# Fitting an antibody Fv to peptidyl-tRNA hydrolase

This site on a eukaryotic peptidyl-tRNA hydrolase posed a problem of mixed chemistry. Nonpolar side chains lay among acids, lysines and a histidine, so a binder had to cover greasy surface while offering new partners to the polar groups it took out of water.

Target sequence: MVLCVRQDLNMGKGKIAAQCGHATLGAYQRAQRRNDRFLDAWTACGQKKIAVKIKDHDEMKSLSKAAKEKGLNAYAVCDAGRTQVPAGSYTVLAIGPGPEDLIDEVTGHLKLL

Starting antibody Fv: VH: QVQLQESGAEVMKPGASVKISCKATGYTFKSYSMEWVKQRPGHGLEWIGEINLFLGKIYYNEKFKGKATFTADTSSNTAYMQLSSLTSEDSAVYYCARNRYGTLYWGQGTTLTVSS VL: DIELTQSPATLSVTPGDSVSLSCRASQSVDTLLHWYQQKSHESPRLLIKYASTLVSGIPSRFSGSGSGTDFTLSINSVETEDFGMYFCQQSSENPLTFGGGTKLEIK

Structure prediction before any mutation:
Amino acid sequence: MVLCVRQDLNMGKGKIAAQCGHATLGAYQRAQRRNDRFLDAWTACGQKKIAVKIKDHDEMKSLSKAAKEKGLNAYAVCDAGRTQVPAGSYTVLAIGPGPEDLIDEVTGHLKLL
Amino acid sequence: QVQLQESGAEVMKPGASVKISCKATGYTFKSYSMEWVKQRPGHGLEWIGEINLFLGKIYYNEKFKGKATFTADTSSNTAYMQLSSLTSEDSAVYYCARNRYGTLYWGQGTTLTVSS
Amino acid sequence: DIELTQSPATLSVTPGDSVSLSCRASQSVDTLLHWYQQKSHESPRLLIKYASTLVSGIPSRFSGSGSGTDFTLSINSVETEDFGMYFCQQSSENPLTFGGGTKLEIK
Repeated sequence: MVLCVRQDLNMGKGKIAAQCGHATLGAYQRAQRRNDRFLDAWTACGQKKIAVKIKDHDEMKSLSKAAKEKGLNAYAVCDAGRTQVPAGSYTVLAIGPGPEDLIDEVTGHLKLL
Repeated sequence: QVQLQESGAEVMKPGASVKISCKATGYTFKSYSMEWVKQRPGHGLEWIGEINLFLGKIYYNEKFKGKATFTADTSSNTAYMQLSSLTSEDSAVYYCARNRYGTLYWGQGTTLTVSS
Repeated sequence: DIELTQSPATLSVTPGDSVSLSCRASQSVDTLLHWYQQKSHESPRLLIKYASTLVSGIPSRFSGSGSGTDFTLSINSVETEDFGMYFCQQSSENPLTFGGGTKLEIK
């Protein structure tokens, strides 16, 4: 699973951690509802995750589209606007769980957070 | 297995241009950035720049703007770096490297010698 | 640009000795620091990623530690195949930068 964090929102460390938590849970629940075949393997192998930097919402939309075209699970957190970001902002995109090589085709060009 | 095969050693005269190739196999070429790095004794390793093949975006180190030009041919999975207006300061080993989440997988290097 | 300073420049050791190589960053790179080995006439090889994660296939005598600005590569009981150049690289920001290297040589 790869967590794509928007840099243009200037979220503090605590906000990023909370939003990544929401993204992980949302992605898990969506994969579960889809009966996604990669979910059990990912869970059994310790729920491996990395966080990467993305520039803005347009990049997030492009990555989400690319992930879905490859059949990957994708989930974007929409923030309620409680702190640091405008209400309705998409903050973190989770891609996966899924095969590492397939996820790399979408996020492999990105840098770690 | 990931492999990056660079073009062979080059001997060039000052003022010429050279184009170094880097053929990628064993991974999806368009999914990663390709880095270019210069290595000289006494100057260490210098990052020349990158081409992000997924985004189609190129970033040059300021020190190499106007010296290096990056291109790629996705049909042959080959990245290229052209060095222009060669001087003796351009004599070095040049690497291509695939960048995956910040870590580098290196080609074998191309030795460039610029001599009068 | 983030400057990476490696020390010492050269280590002369006997096989079986344990050594530590230092890499210091001019500003925090968190854990986004990686270690490479380069032997004569070979491509650089990744040993340690993200400060402390041993790459698959690398012998367990290699380990890494540190975060922020101070990083260490350790080799427990140096073997003859370990002699060569070692350098660090940061991926926290562009431009990517490299340490000046430490040469590990036989005494």

All structures and binding effects described here came from computation, with no experimental measurement. Residues are numbered sequentially along each chain, not by an antibody convention. Each design was made from, and compared with, the best one so far, called the template.

## CDR-H2 beside target H109

The first design, heavy-chain N52S, was predicted to weaken binding. In the template, this CDR-H2 asparagine rested against target H109. Serine is also polar but has a shorter reach, so it may have left the histidine less well supported. The model could not place the new complex reliably, and the asparagine stayed.

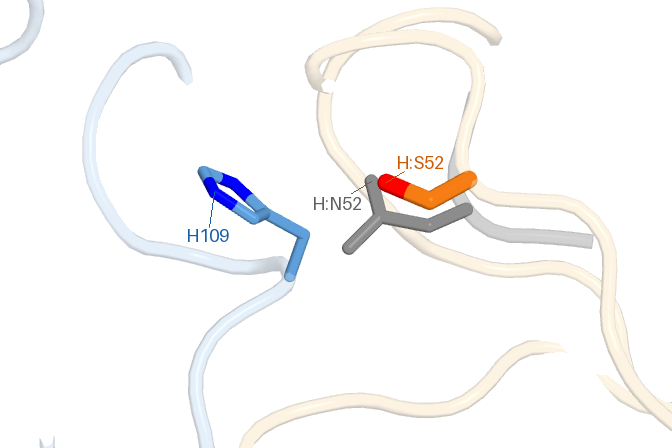
Heavy-chain N52S is shown beside target H109, with the old side chain in gray, the new one in orange and the target in blue. Throughout, dashed lines are the polar contacts of just the one model drawn; the text follows the consensus of the predictions, so the two can differ.

Pairing heavy-chain F54S with light-chain L32V also gave weaker predicted binding. The CDR-H2 phenylalanine had covered target L63, V106 and H109, while the CDR-L1 leucine had leaned on target L112. Both replacements removed nonpolar surface, a plausible cost, but the design had no dependable structure and the loss could not be assigned to either one. Neither was kept.

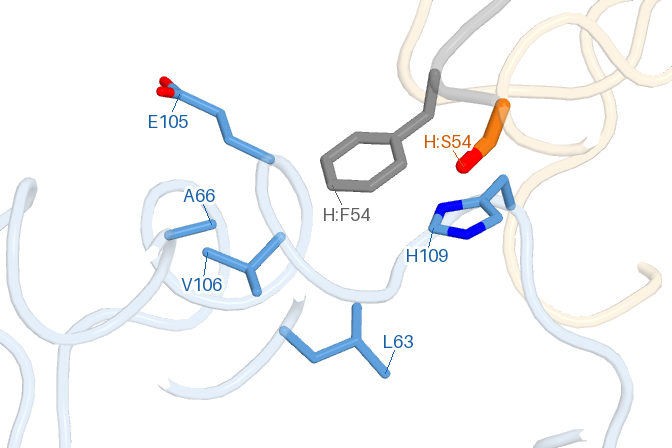
Heavy-chain F54S is shown with target L63, A66, E105, V106 and H109.

## Polar neighbors of target K111 and H109

Light-chain N94D left predicted binding essentially unchanged. The CDR-L3 asparagine had only grazed target K111, whereas aspartate formed a salt bridge with it. Heavy-chain Y101 also gained a backbone hydrogen bond to target G108. Charged groups give up favorable contact with water when they pair, which may explain why the bridge brought no net benefit. The template stayed as it was.

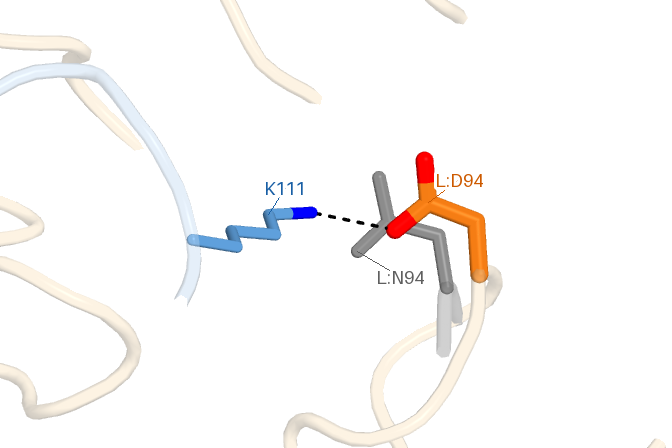
Light-chain N94D is shown beside target K111.

With heavy-chain N52V, binding was predicted to weaken greatly. No trustworthy structure showed what became of the contact with target H109. Valine branches close to the backbone and its side chain cannot form hydrogen bonds. Together with the milder loss for serine, this suggested that both the reach and the polarity of asparagine suited the position, and it was retained.

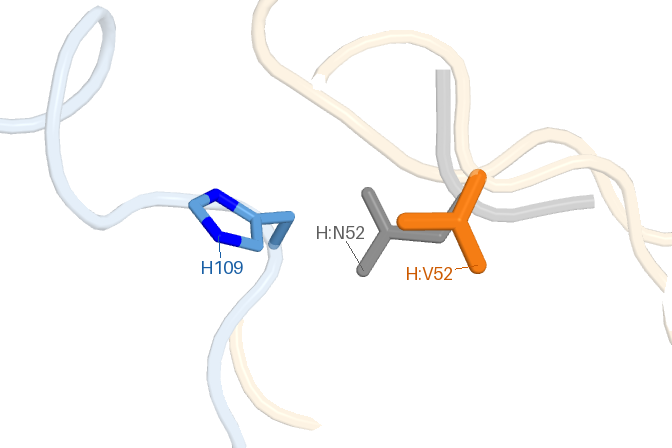
Heavy-chain N52V is shown beside target H109.

## The heavy-chain rings and the target's nonpolar patches

Heavy-chain Y101S was predicted to weaken binding severely and was set aside. This CDR-H3 tyrosine had lain against target I50, V52, T107, G108 and L112 while hydrogen bonding to D104 and T107. Tyrosine suits such a mixed surface because its ring covers nonpolar groups and holds a hydroxyl far from the backbone. Serine probably could do neither job, although its binding geometry remained unresolved.

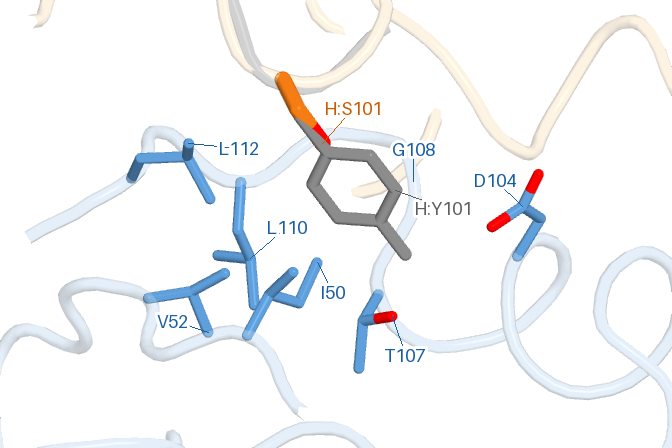
Heavy-chain Y101S is overlaid on the template's pose, with target I50, V52, D104, T107, G108, L110 and L112.

The next design carried heavy-chain F54V, and its predicted binding was far weaker. Valine kept the position nonpolar but presumably could not span target L63, V106 and H109 as the ring had. No reliable complex emerged, and the contacts did not explain why this design fared worse than the earlier one containing the still smaller serine. Phenylalanine remained in the template.

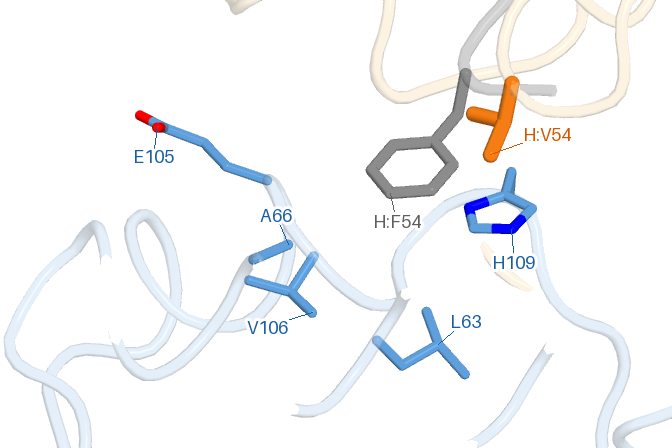
Heavy-chain F54V is shown with target L63, A66, E105, V106 and H109.

## CDR-L1 against target L112

Light-chain L32W weakened predicted binding by a wide margin. The original leucine, along with light-chain Y50, had made nonpolar contact with target L112. Tryptophan offers more surface, but its large, rigid ring system may not have fitted there. The model was too uncertain to confirm any crowding, and the replacement was dropped.

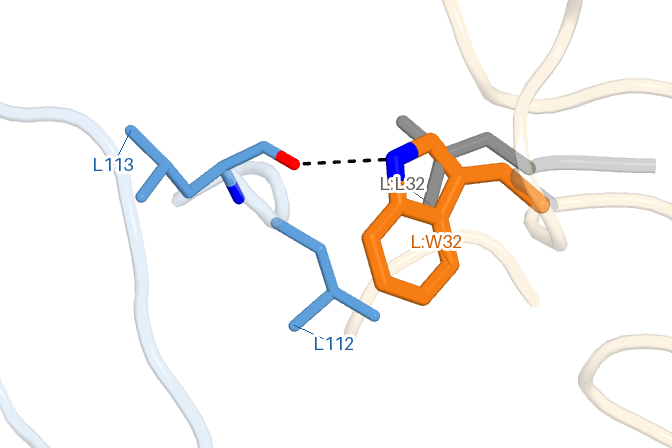
Light-chain L32W is shown with target L112 and L113.

Light-chain L32M was predicted to weaken binding as well, though less severely. Methionine is close to leucine in volume but longer and more flexible, and its contact with target L112 could not be established. Designs with valine, tryptophan and methionine here had all lost ground, valine alongside another replacement. The position therefore seemed to depend on shape as well as greasiness, and leucine stayed.

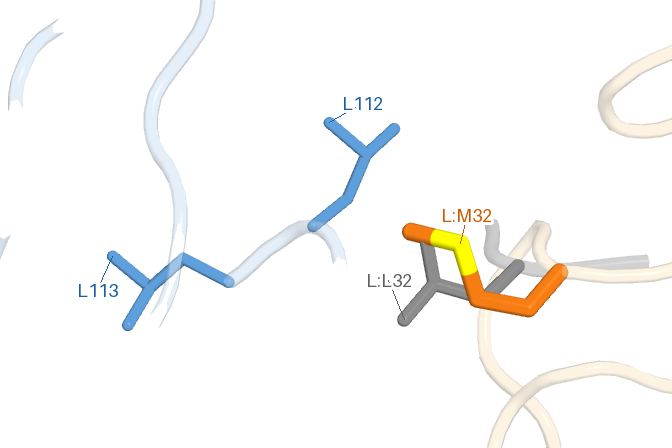
Light-chain L32M is shown with target L112 and L113.

## CDR-H1 near target H109

For heavy-chain S33K, the prediction was much weaker binding. The CDR-H1 serine had just brushed target H109. Lysine would have brought a long, positive side chain into the neighborhood of target K111, so crowding and repulsion were both possible. Without a credible complex the two could not be distinguished, and the design was discarded.

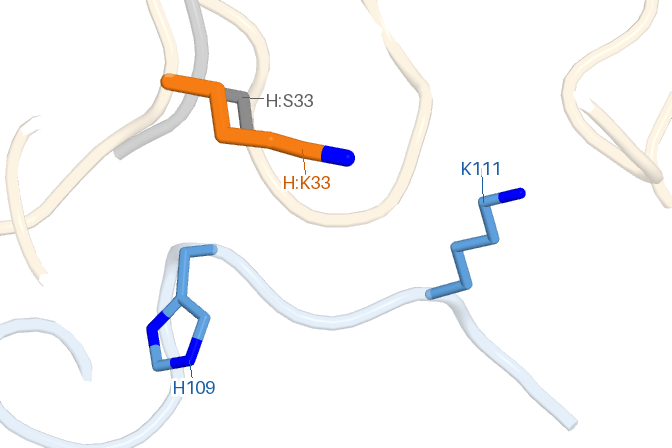
Heavy-chain S33K is shown with target H109 and K111.

Heavy-chain S33A was predicted to strengthen binding and became the template. Alanine made only the same glancing contact with target H109, but its surroundings shifted. Heavy-chain Y101 gained a backbone hydrogen bond to target G108, while heavy-chain S31 lost its backbone bond to H109 and heavy-chain Y32 lost its hydrogen bond to target D104. That exchange did not clearly explain the gain. Perhaps a small side chain with no hydroxyl to satisfy was easier to accommodate than serine or lysine.

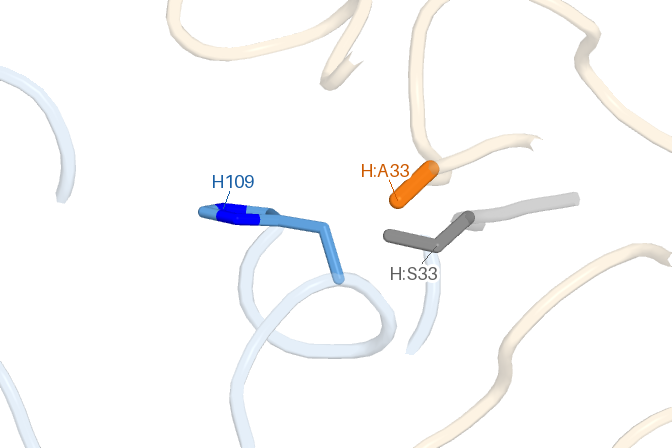
Heavy-chain S33A is shown beside target H109.

## CDR-L3 at target K53

On this template, light-chain S92D was predicted to weaken binding sharply and was not adopted. The CDR-L3 serine had made a backbone hydrogen bond to target K53. An acid beside a lysine might seem a natural match, yet the design could not be positioned with any certainty. The contacts offered no explanation for the loss.

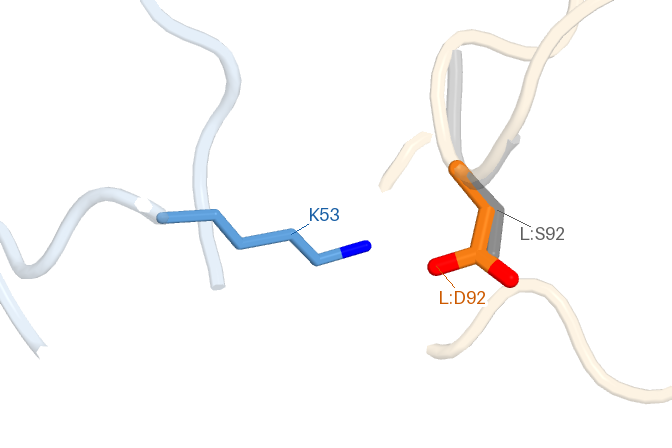
Light-chain S92D is overlaid on the template's pose beside target K53.

## CDR-H2 and CDR-H3 along the target helices

Heavy-chain F54Y and Y101H, made together, greatly weakened predicted binding. In the template, F54 covered target L63, A66, V106 and H109, while Y101 linked the target's I50, V52 and L112 patch to hydrogen bonds at D104, T107 and G108. The first replacement may have pushed a hydroxyl against nonpolar surface, and the second supplied a smaller, more polar ring. Either could have been responsible. The design lacked a settled structure, and both original rings were kept.

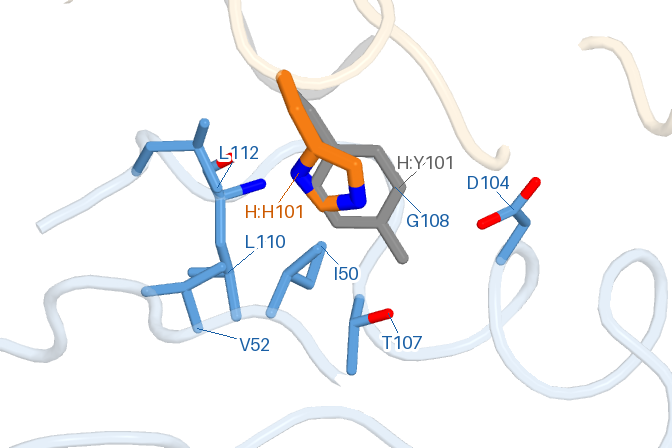
Heavy-chain Y101H is shown with target I50, V52, D104, T107, G108, L110 and L112.

With heavy-chain R100Y, predicted binding strengthened, and the replacement was carried forward. The CDR-H3 arginine had formed salt bridges with target E100 and D104. Tyrosine gave these up but lay against D104 and hydrogen bonded to it. Meanwhile, heavy-chain Y32 lost contact with D104, and light-chain L96 met target K111. A ring with a hydroxyl may have served this acidic edge better than a flexible charge that is costly to immobilize and pull from water.

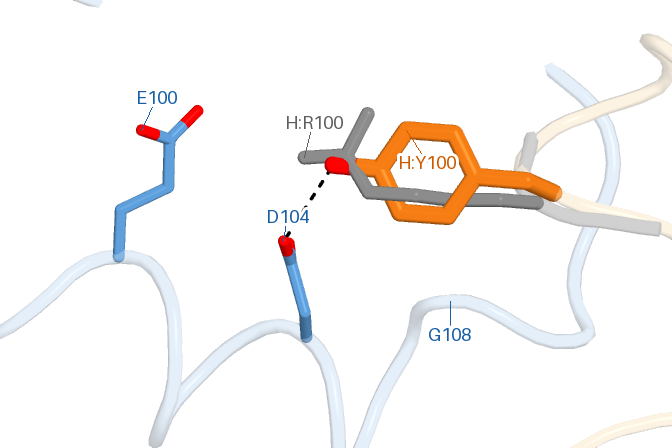
Heavy-chain R100Y is shown with target E100, D104 and G108.

Heavy-chain L55F was predicted to strengthen binding further and joined the template. Leucine at this CDR-H2 position had touched target E59 and H109. Phenylalanine kept those contacts and extended to target S62, L63 and L110, although heavy-chain N52 no longer packed against H109. The broader ring probably filled space between the target's helix and loop that leucine had left open.

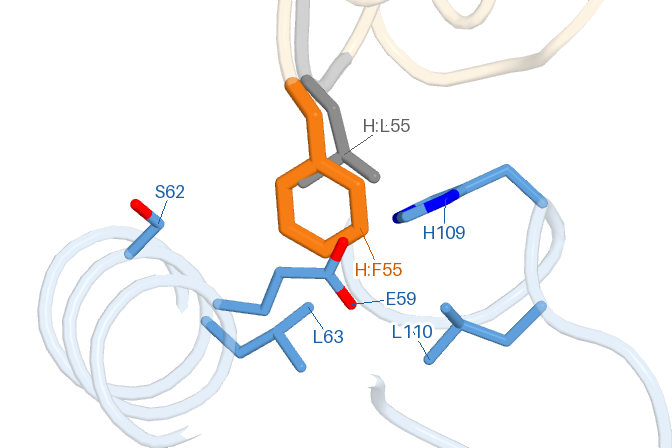
Heavy-chain L55F is shown with target E59, S62, L63, H109 and L110.

Heavy-chain Y101S was then repeated on the updated template, where it was again predicted to weaken binding severely. The tyrosine had still been covering target I50, V52 and L112 and bonding to D104, T107 and G108, and serine again yielded no convincing arrangement. The nearby gains had apparently not made this ring dispensable, so it stayed.

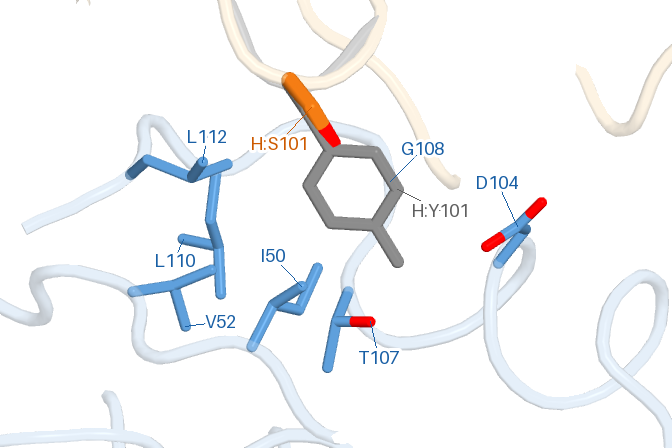
Heavy-chain Y101S is overlaid on the updated template's pose, with target I50, V52, D104, T107, G108, L110 and L112.

## CDR-H1, CDR-L3 and the target lysines

Combining heavy-chain Y32T with light-chain N94D strengthened predicted binding, and both entered the template. The CDR-H1 tyrosine had rested on target G108, whereas threonine only skimmed H109. The aspartate again turned a faint contact with target K111 into a salt bridge. Heavy-chain A33 now packed against H109, and heavy-chain Y101 gained a backbone hydrogen bond to target L110, while heavy-chain T28 and S31 lost their hydrogen bonds to target E105.

Removing the bulky ring may have let the heavy chain settle against the target loop. However, Y32T was never tried alone, and the neutral result for N94D came from a different template, so the credit belonged to the pair.

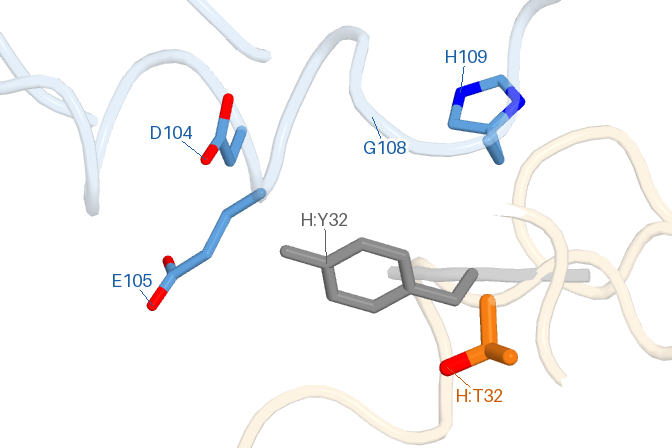
Heavy-chain Y32T is shown with target D104, E105, G108 and H109.

Light-chain S92D, repeated in this setting, made no appreciable difference to predicted binding. Aspartate preserved the backbone hydrogen bond to target K53 and added a salt bridge, whose benefit may have been offset by lost hydration. Serine was retained. The contrast with the earlier large loss suggested that this replacement's effect depended on the rest of the interface.

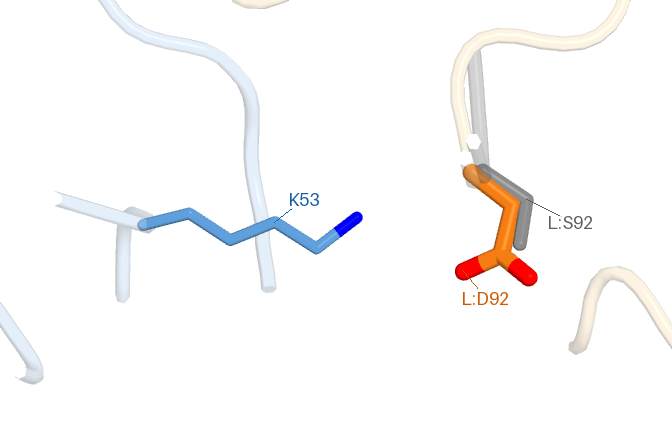
Light-chain S92D is shown beside target K53.

## The whole interface

The best design overall carried heavy-chain Y32T, S33A, L55F and R100Y with light-chain N94D. It was predicted to bind far more strongly than the starting Fv, and its interface was modelled with confidence.

Its sequence: VH: QVQLQESGAEVMKPGASVKISCKATGYTFKSTAMEWVKQRPGHGLEWIGEINLFFGKIYYNEKFKGKATFTADTSSNTAYMQLSSLTSEDSAVYYCARNYYGTLYWGQGTTLTVSS VL: DIELTQSPATLSVTPGDSVSLSCRASQSVDTLLHWYQQKSHESPRLLIKYASTLVSGIPSRFSGSGSGTDFTLSINSVETEDFGMYFCQQSSEDPLTFGGGTKLEIK

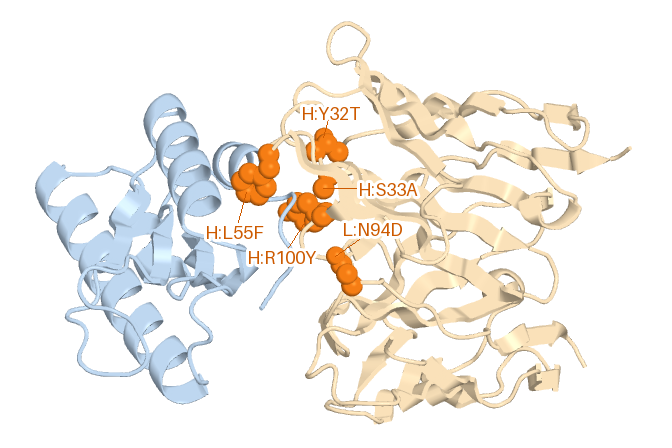
The whole final complex is shown with the target in pale blue, the binder in pale orange and the side chains that differ from the start as orange spheres.

The predictions favored an interface built on heavy-chain aromatic rings. Y101 covered the target's I50, V52 and L112 patch while hydrogen bonding nearby, and Y100 met target D104. F54 and F55 spread over the surface around target L63 and H109. Near that histidine, the heavy chain did best with asparagine at 52, a small alanine at 33 and threonine at 32, the last tested only together with light-chain D94. Target L112 was best served by leucine at light-chain 32, and target K111 paired with heavy-chain E50 and light-chain D94.

The predictions argued against shrinking the rings at heavy-chain 54 and 101, putting lysine at heavy-chain 33, or exchanging heavy-chain N52 or light-chain L32 even for chemically similar residues. They also gave no reason to add an acid merely because a target lysine lay nearby, since that alone never strengthened predicted binding.